The surface our nanobody covers is built from helices, loops and the edge of a β-sheet, with exposed hydrophobic side chains in the middle and charged ones around the rim. It belongs to a response regulatory domain-containing protein from unclassified Elusimicrobiota.

Target sequence: MGPDSKQILVIDDSALNRKYLEILLTNSGFRVHLAANGEEGLRKIETLHPDLVIMDVVMPNINGWEACRRIRAAIVNDSIPIVVITSKNTPQDMLQAFEVGANEFISKPIDESEMLAAVDRLLQRGEGSSVAQKA

Starting nanobody: DVQLVESGGGLVQPGGSLRLSCAASESFFSRFQMAWYRQGPGEQRELVAVIMTSGKTVYADSVKGRFTISRDNAKNMVYLLMSNLRPEDTAVYYCNRRPPAPWGQGTQVTVSS

Co-folded model of the target and the binder:
């Protein structure tokens, strides 16, 4: 079922982080799309309708909190799972993630198993899913 | 089309404990962060505790160390274990999610001697 792969949009202003997440998620069987900033990310959500968004909080101009708020303001995007990545690990940041409508947050440095578990949980994929058997 | 049903409230003496439950009737419950709120007499509804889809939690300062939020995704349940209750914890307690669903009826907690 290659053409039905889940689509993930990664929004991060760091080229290194975008490439890292692209490789990680592609190796796990996802179609990955990239955006270098919040504005590009918001435009791509409207054209791609991704199954999940991963977004860094710290970005110039439109930061990840504001981007999340804008995504949730559109009814059509209300159900898209959003994982925010933050260098801040405070209760206030967790409350802000909740208030802006993020479904999960992950602090840096990114633990690969934590990221993949979050993605699988939010897309409702089981760990170790086998290739579908053809009748 | 989400329904949220709170239960487990009651009258309890100061220092006592209660466990509140929230049943959610919706698909994809595991995608939503969940929270408990409370509304005291004449007050605005205030956030008490949040639980993310991973199980990570955060609490209002007034309840830290006394309240524990938890969830059971298989049963579509959220819980609030309240211990060392104080008269100022008296309120109607509600659960909800983000994005918000229609509010349920809530469950009354009364802490009085």

Every structure and every change in binding here comes from computation, and none is measured. Numbering runs sequentially along each chain, with no antibody scheme. Mutations are always in the binder, and each step is compared with the baseline, the best design so far.

## Step 1: R31L

We begin in CDR1, where R31 lies against target P81 and L122 and hydrogen-bonds through its backbone to N103. In complex with the target, the R31L variant has lower predicted affinity. The pose shifts, and leucine touches only target Q124. Leucine could make the same backbone bond, so the shift may matter more than the lost charge.

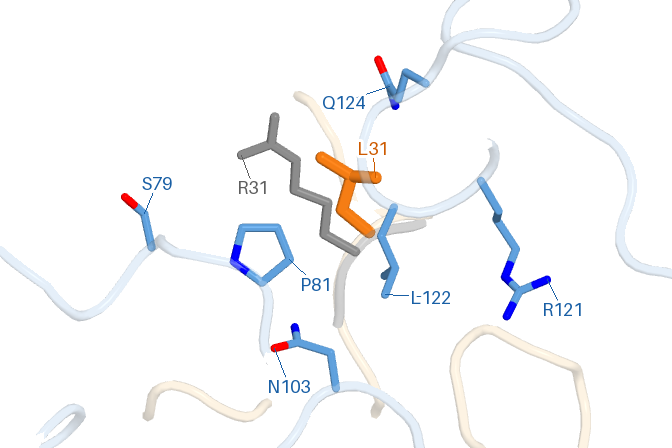
R31L near target P81, N103, L122 and Q124, with the old side chain gray, the new one orange and target residues blue. Here and below, any dashes link polar atoms that lie close in one sampled model; a bond that most other predictions lack is treated as absent in the text.

## Step 2: A35M

Still in CDR1, A35 rests against target F98. We can classify A35M as affinity-reducing in the model. No reliable pose emerges, but a plausible reading is that methionine takes up room the target's ring needs.

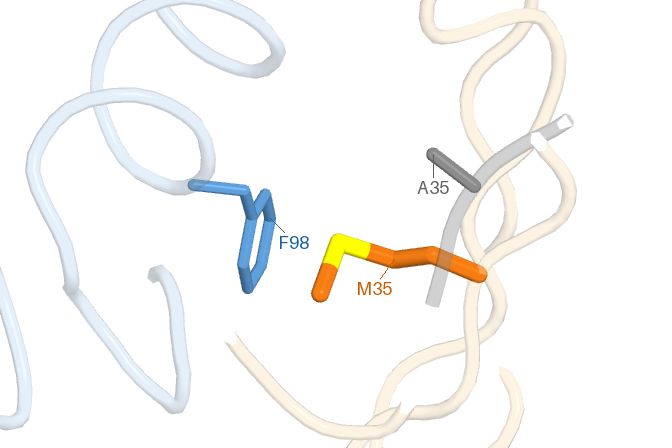
A35M beside target F98.

## Step 3: R98D

In CDR3, binder R98 lies on target F98 and forms a salt bridge with target E99. The predicted effect of R98D is severely detrimental. The complex cannot be placed with confidence. Aspartate probably trades attraction for repulsion, and is too short to cover the ring.

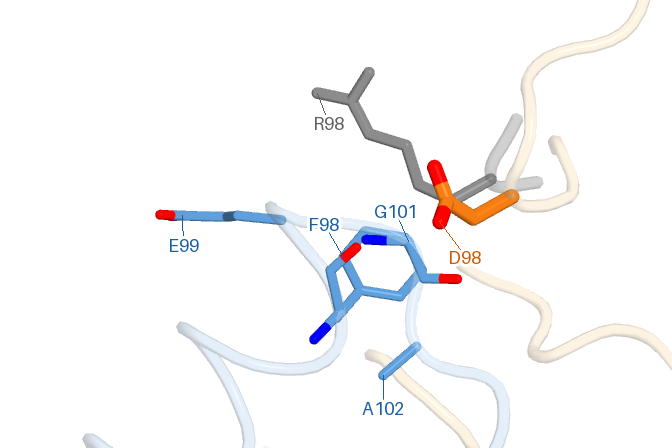
R98D with target F98, E99, G101 and A102.

## Step 4: F28N, R31Y, Q33Y, S54D

In CDR1, F28 grazes target Q124, R31 has its original contacts, and Q33 touches target F98 and hydrogen-bonds to the A102 backbone. In CDR2, S54 hydrogen-bonds to target E104. Following these mutations, modelled binding is impaired, with no dependable pose. Aspartate facing a glutamate is one suspect, though we cannot separate the four changes.

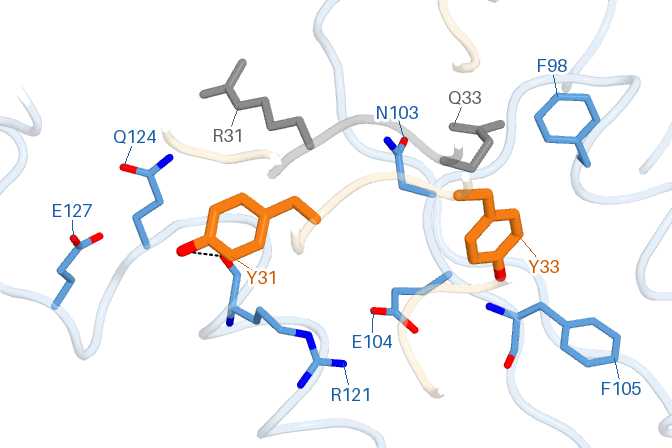
R31Y and Q33Y near target F98, N103, E104 and Q124.

## Step 5: F28Y, R31H, K56E, T57V

Positions 28 and 31 change again, along with two in CDR2. K56 touches target M94, hydrogen-bonds to the F105 backbone and pairs with E114, while T57 brushes M94. This variant is predicted to have much lower affinity, and its pose is uncertain. Reversing the charge opposite target E114 is a likely contributor.

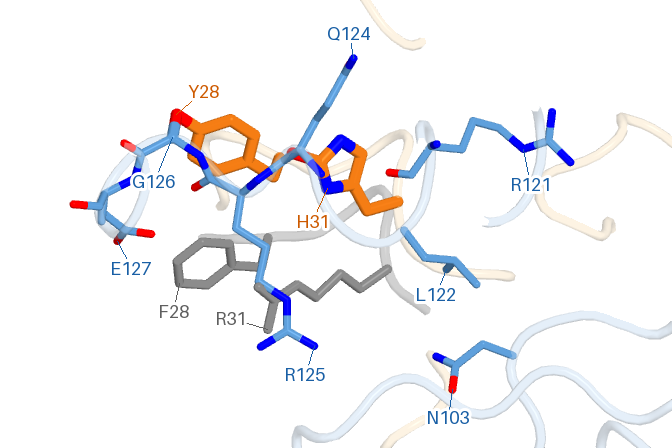
R31H and F28Y near target N103, R121, L122 and Q124.

## Step 6: T53H, K56D

Here K56, the partner of target E114, changes together with CDR2's T53, which hydrogen-bonds to target N103, E104 and R121 and leans on L122. The computed classification is strongly affinity-reducing. Again we have no trustworthy pose, and again an acid replaces the lysine, although histidine could also crowd its site.

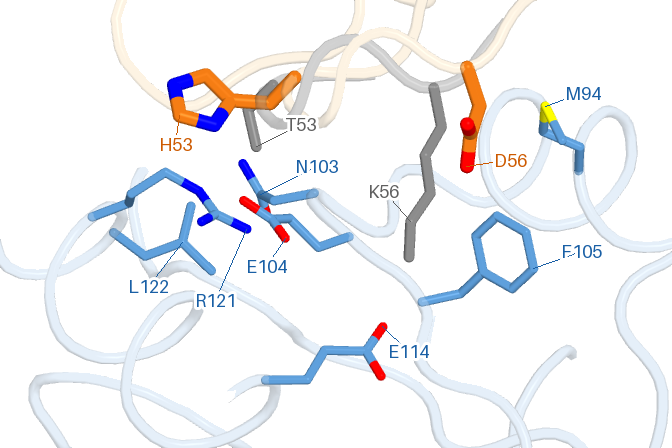
T53H and K56D with target E104, F105, E114 and R121.

## Step 7: Y59T

Y59, in CDR2, makes no lasting contact with the target. The effect of Y59T on predicted binding is neutral. Threonine makes none either, as we might expect away from the interface. Binder Q33 picks up contact with target N103, but the baseline stays.

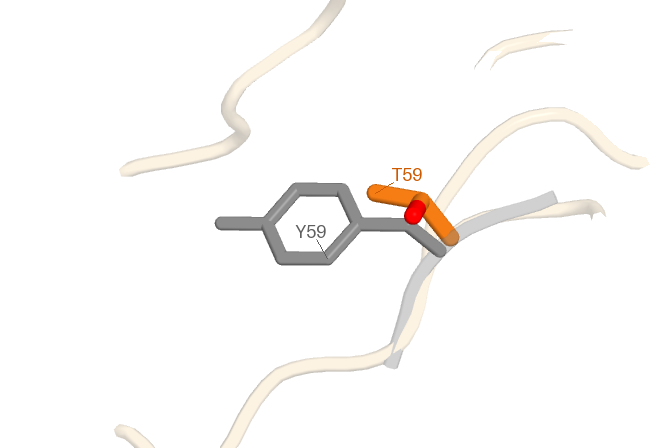
Y59T, with no target residue close enough to draw.

## Step 8: F28Y, K56R, V58T, P99I

Alongside F28, near target Q124, and K56, paired with E114, we change CDR2's V58, which touches target P91, M94 and L95, and CDR3's P99, which touches target D78. Following these mutations, predicted binding is essentially unchanged, so we keep none.

Y28 settles against target Q124, T58 loses P91, and I99 meets R72. R56 retains both the salt bridge and the backbone hydrogen bond, which supports the idea that position 56 needs a positive charge.

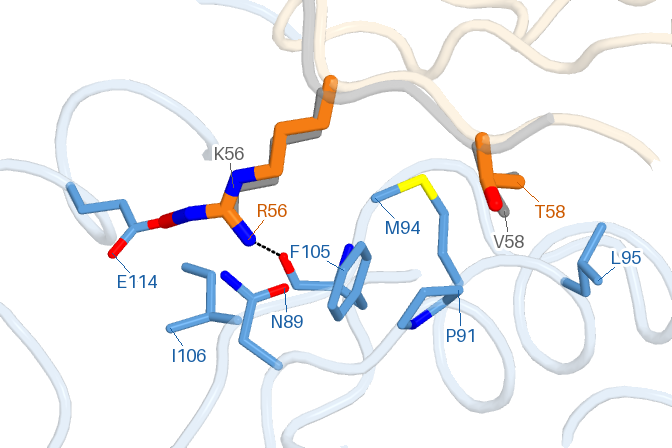
K56R and V58T with target M94, L95, F105 and E114.

## Step 9: R31Q, V50F

R31 sits by target P81 and L122, and CDR2's V50 sits against target F98. The double variant is affinity-reducing in the prediction, and yields no convincing pose. A second ring may crowd target F98, but the glutamine could share the blame.

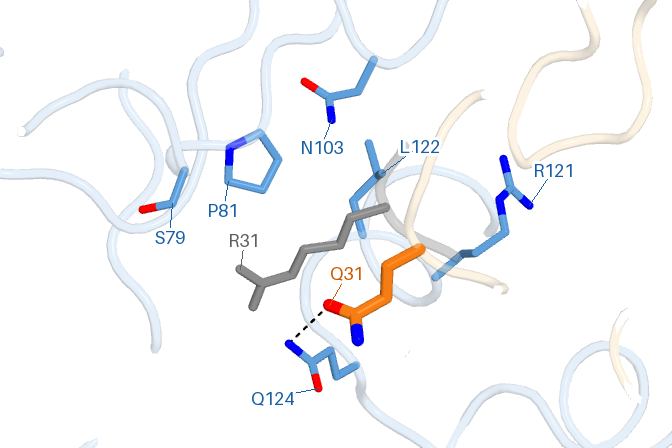
R31Q near target P81, N103, L122 and Q124.

## Step 10: M52F, P99S

M52, in CDR2, touches only target E104, and binder P99 touches target D78. We classify this pair as strongly affinity-enhancing in the model, and it becomes the baseline.

F52 reaches across target M94, A97, F98, E104 and F105, while S99 only skims D78. Binder R98 adds a hydrogen bond to the target E99 backbone, and T53 loses its bond to N103. The likeliest explanation is that the flat ring fills a hydrophobic hollow between helix and strand, though neither mutation is tested alone.

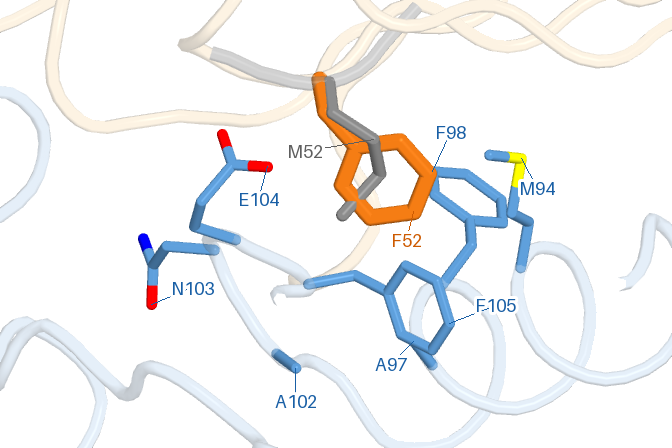
M52F among target M94, A97, F98, E104 and F105.

## Step 11: R31L, V50I, F52Y, V58T

R31 now also hydrogen-bonds to the target S79 backbone. V50 touches target F98, F52 occupies its hollow, and V58 touches P91, M94 and L95. The predicted effect of changing all four is highly detrimental, with no well-defined pose. Burying tyrosine's hydroxyl could be costly, but R31L is already unfavorable alone in step 1.

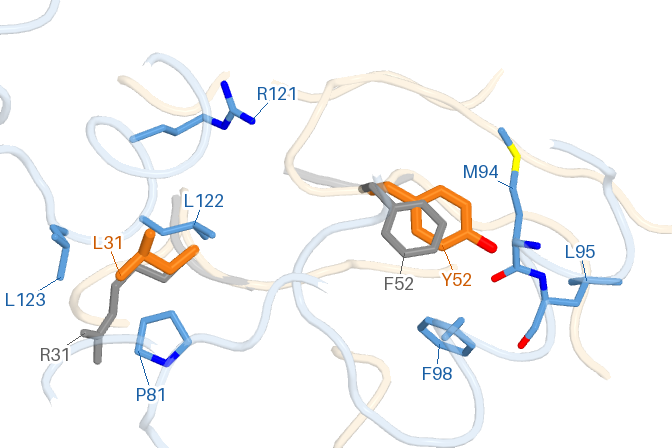
F52Y and R31L laid onto the earlier design's pose, near target M94, F98, P81 and L122.

## Step 12: F28L, R31I

F28 rests on target Q124, and R31 contacts S79, P81, N103 and L122. Following F28L and R31I, the complex shows about the same modelled binding, and the baseline holds. L28 loses contact, as does binder Y37 with target F98, while I31 keeps target L122 and the backbone bond to N103. So arginine appears dispensable here, and the contacts do not reveal why isoleucine fares better than leucine.

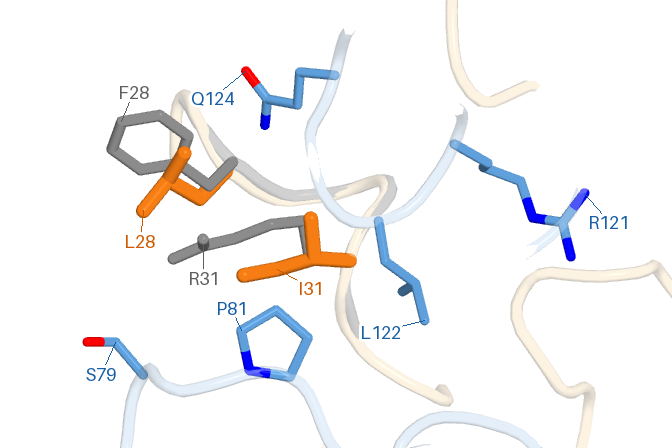
R31I and F28L near target S79, P81, L122 and Q124.

## Step 13: S30D, R31S, T53L, R98Y

CDR1's S30 hydrogen-bonds to target Q124, next to R31 on P81 and L122. T53 bonds to target E104 and R121, and binder R98 pairs with target E99. This variant has reduced predicted affinity.

D30 disengages, S31 takes over the bond to Q124, and L53 makes only glancing contacts. Y98 lies against target R72, F98, V100 and G101 but cannot form a salt bridge. Binder F28, Y37 and F52 also shed contacts, so the cost may be spread widely.

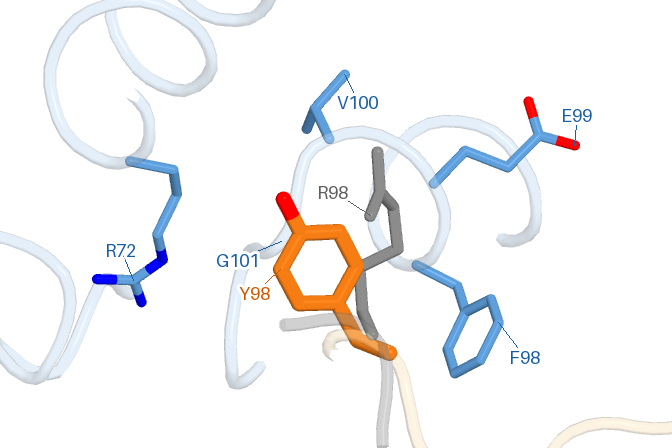
R98Y with target R72, F98, E99, V100 and G101.

## Step 14: V58A

Now we shorten V58, which touches target P91, M94 and L95. The predicted classification is affinity-enhancing, and V58A joins the baseline. Alanine gives up P91, and binder R31 loses target P81, but binder V50 gains target L95, L47 gains E99, and Q33 gains N103. Perhaps the smaller side chain lets the helix settle closer to the binder.

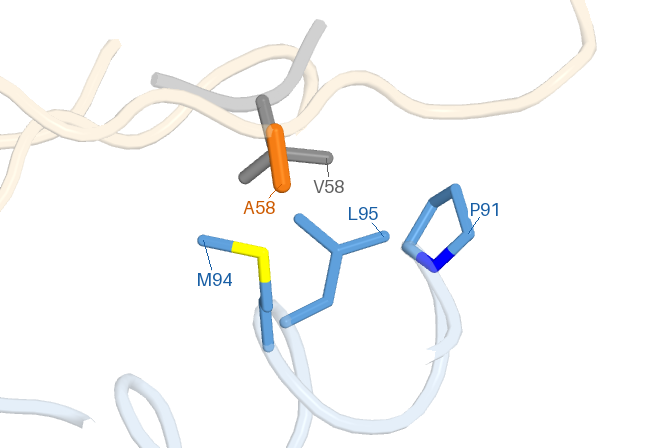
V58A beside target P91, M94 and L95.

## Step 15: M34Y, T53V, T57V, R97H

M34 in CDR1 and R97 in CDR3 only graze target F98, as T57 does M94. T53 hydrogen-bonds to target E104 and R121 and touches L122. The effect on computed binding is favorable, and all four mutations carry forward.

Y34, V57 and H97 remain marginal. V53 fits against target N103, R121 and L122, and makes a backbone-to-backbone hydrogen bond with N103. Framework Y37 gains a hydrogen bond to target E99, and binder R98 a salt bridge to D78. Valine's liking for extended backbones may help at this strand edge, but its contribution is not isolated.

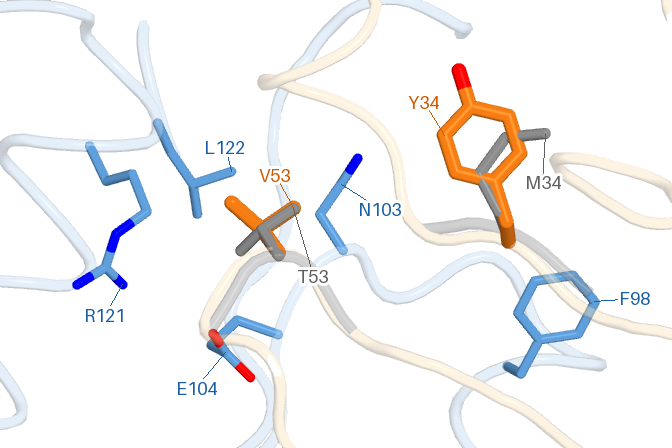
T53V and M34Y with target F98, N103, R121 and L122.

## Step 16: V50L, S99N

V50 touches target L95 and F98, while binder S99 brushes target F98 and E99. Following these mutations, predicted binding is badly impaired. L50 keeps the same partners and N99 makes no stable contact, but binder Y37 loses both target F98 and E99. Extra bulk at position 50 may push that helix away, although asparagine could contribute.

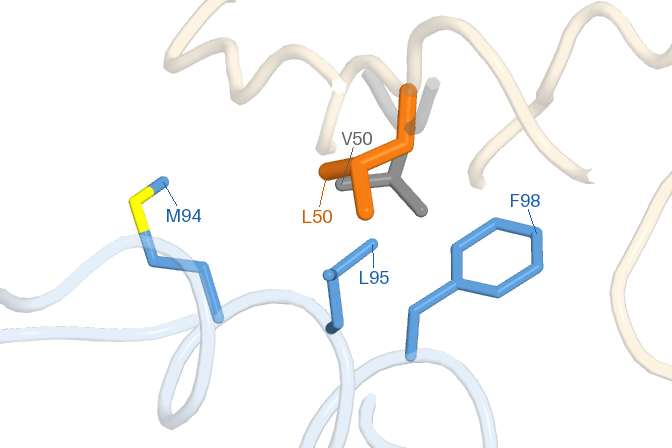
V50L with target M94, L95 and F98.

## Step 17: Q33H, S99R

Q33 touches target F98 and hydrogen-bonds to N103 and the A102 backbone, while S99 sits at the interface's edge. This variant is predicted to lose a great deal of affinity. H33 keeps the A102 bond but loses the one to N103, binder V53 stops packing against N103, and R99 barely reaches target D78. Weaker anchoring at N103 may matter, but these modest changes do not fully explain the drop.

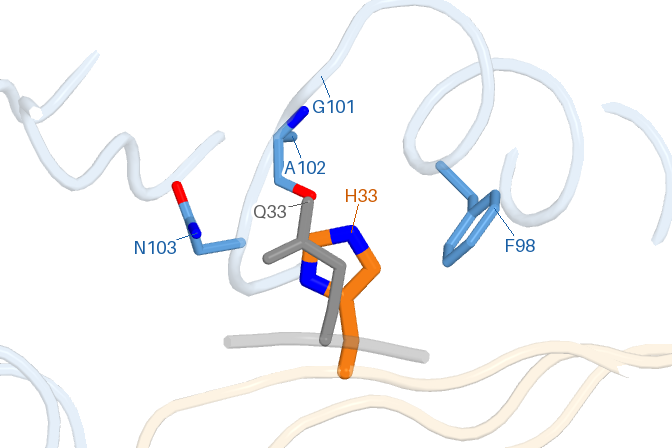
Q33H with target F98, G101, A102 and N103.

## Step 18: V53I

V53 pairs with the target N103 backbone and rests on R121 and L122. We classify V53I as affinity-neutral in the model, and keep valine. Isoleucine retains R121 and L122 but loses N103. Elsewhere, binder A58 gains target P91, F52 loses A97, and binder R98 approaches the like-charged R72. The extra carbon seems to bring no net benefit.

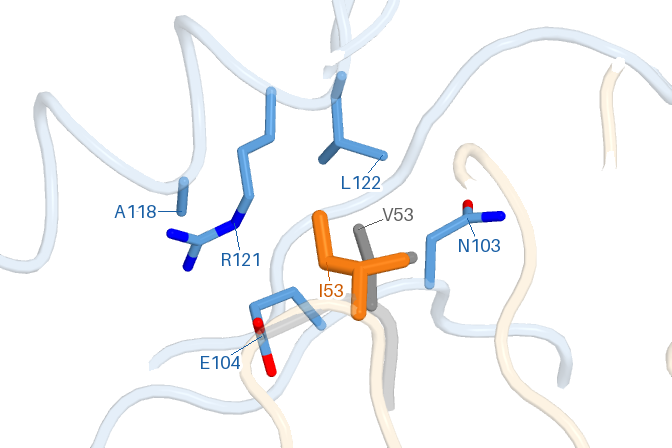
V53I near target N103, E104, R121 and L122.

## What this target wants

The best design is the one from step 15, carrying M34Y, M52F, T53V, T57V, V58A, R97H and P99S. Its modelled interface is confident, and its predicted binding is far better than at the start.

Final sequence: DVQLVESGGGLVQPGGSLRLSCAASESFFSRFQYAWYRQGPGEQRELVAVIFVSGKVAYADSVKGRFTISRDNAKNMVYLLMSNLRPEDTAVYYCNHRSPAPWGQGTQVTVSS

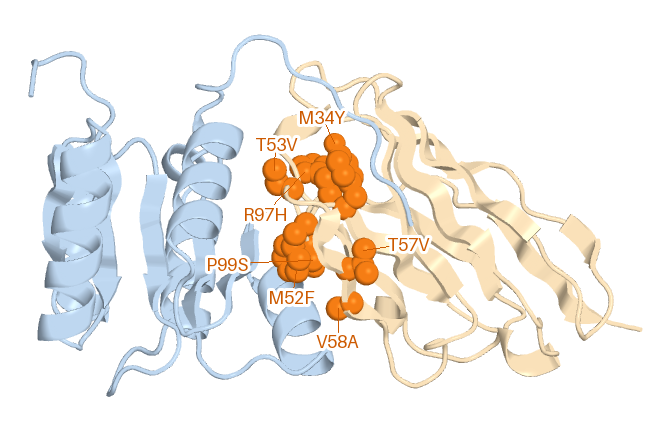
The whole final complex, with the target pale blue, the binder pale orange and side chains that differ from the start as orange spheres.

The predictions favor a snug cradle for target F98, formed by binder Q33, A35, Y37, L47, V50 and F52. They favor phenylalanine at 52 and compact side chains at 35, 50 and 58. Every variant enlarging 35 or 50 does worse, though position 50 never changes alone.

Along the target's strand edge, they favor valine or isoleucine at binder 53, with Q33 and S54 supplying hydrogen bonds to target N103 and E104. At the rim, they favor lysine or arginine at 56, facing target E114, and arginine at 98, near target D78 and E99. Binder 28 and 59 appear more forgiving, and 31 gives mixed results.

On these predictions, we should avoid acids opposite the target's acidic residues, and avoid crowding its central phenylalanine.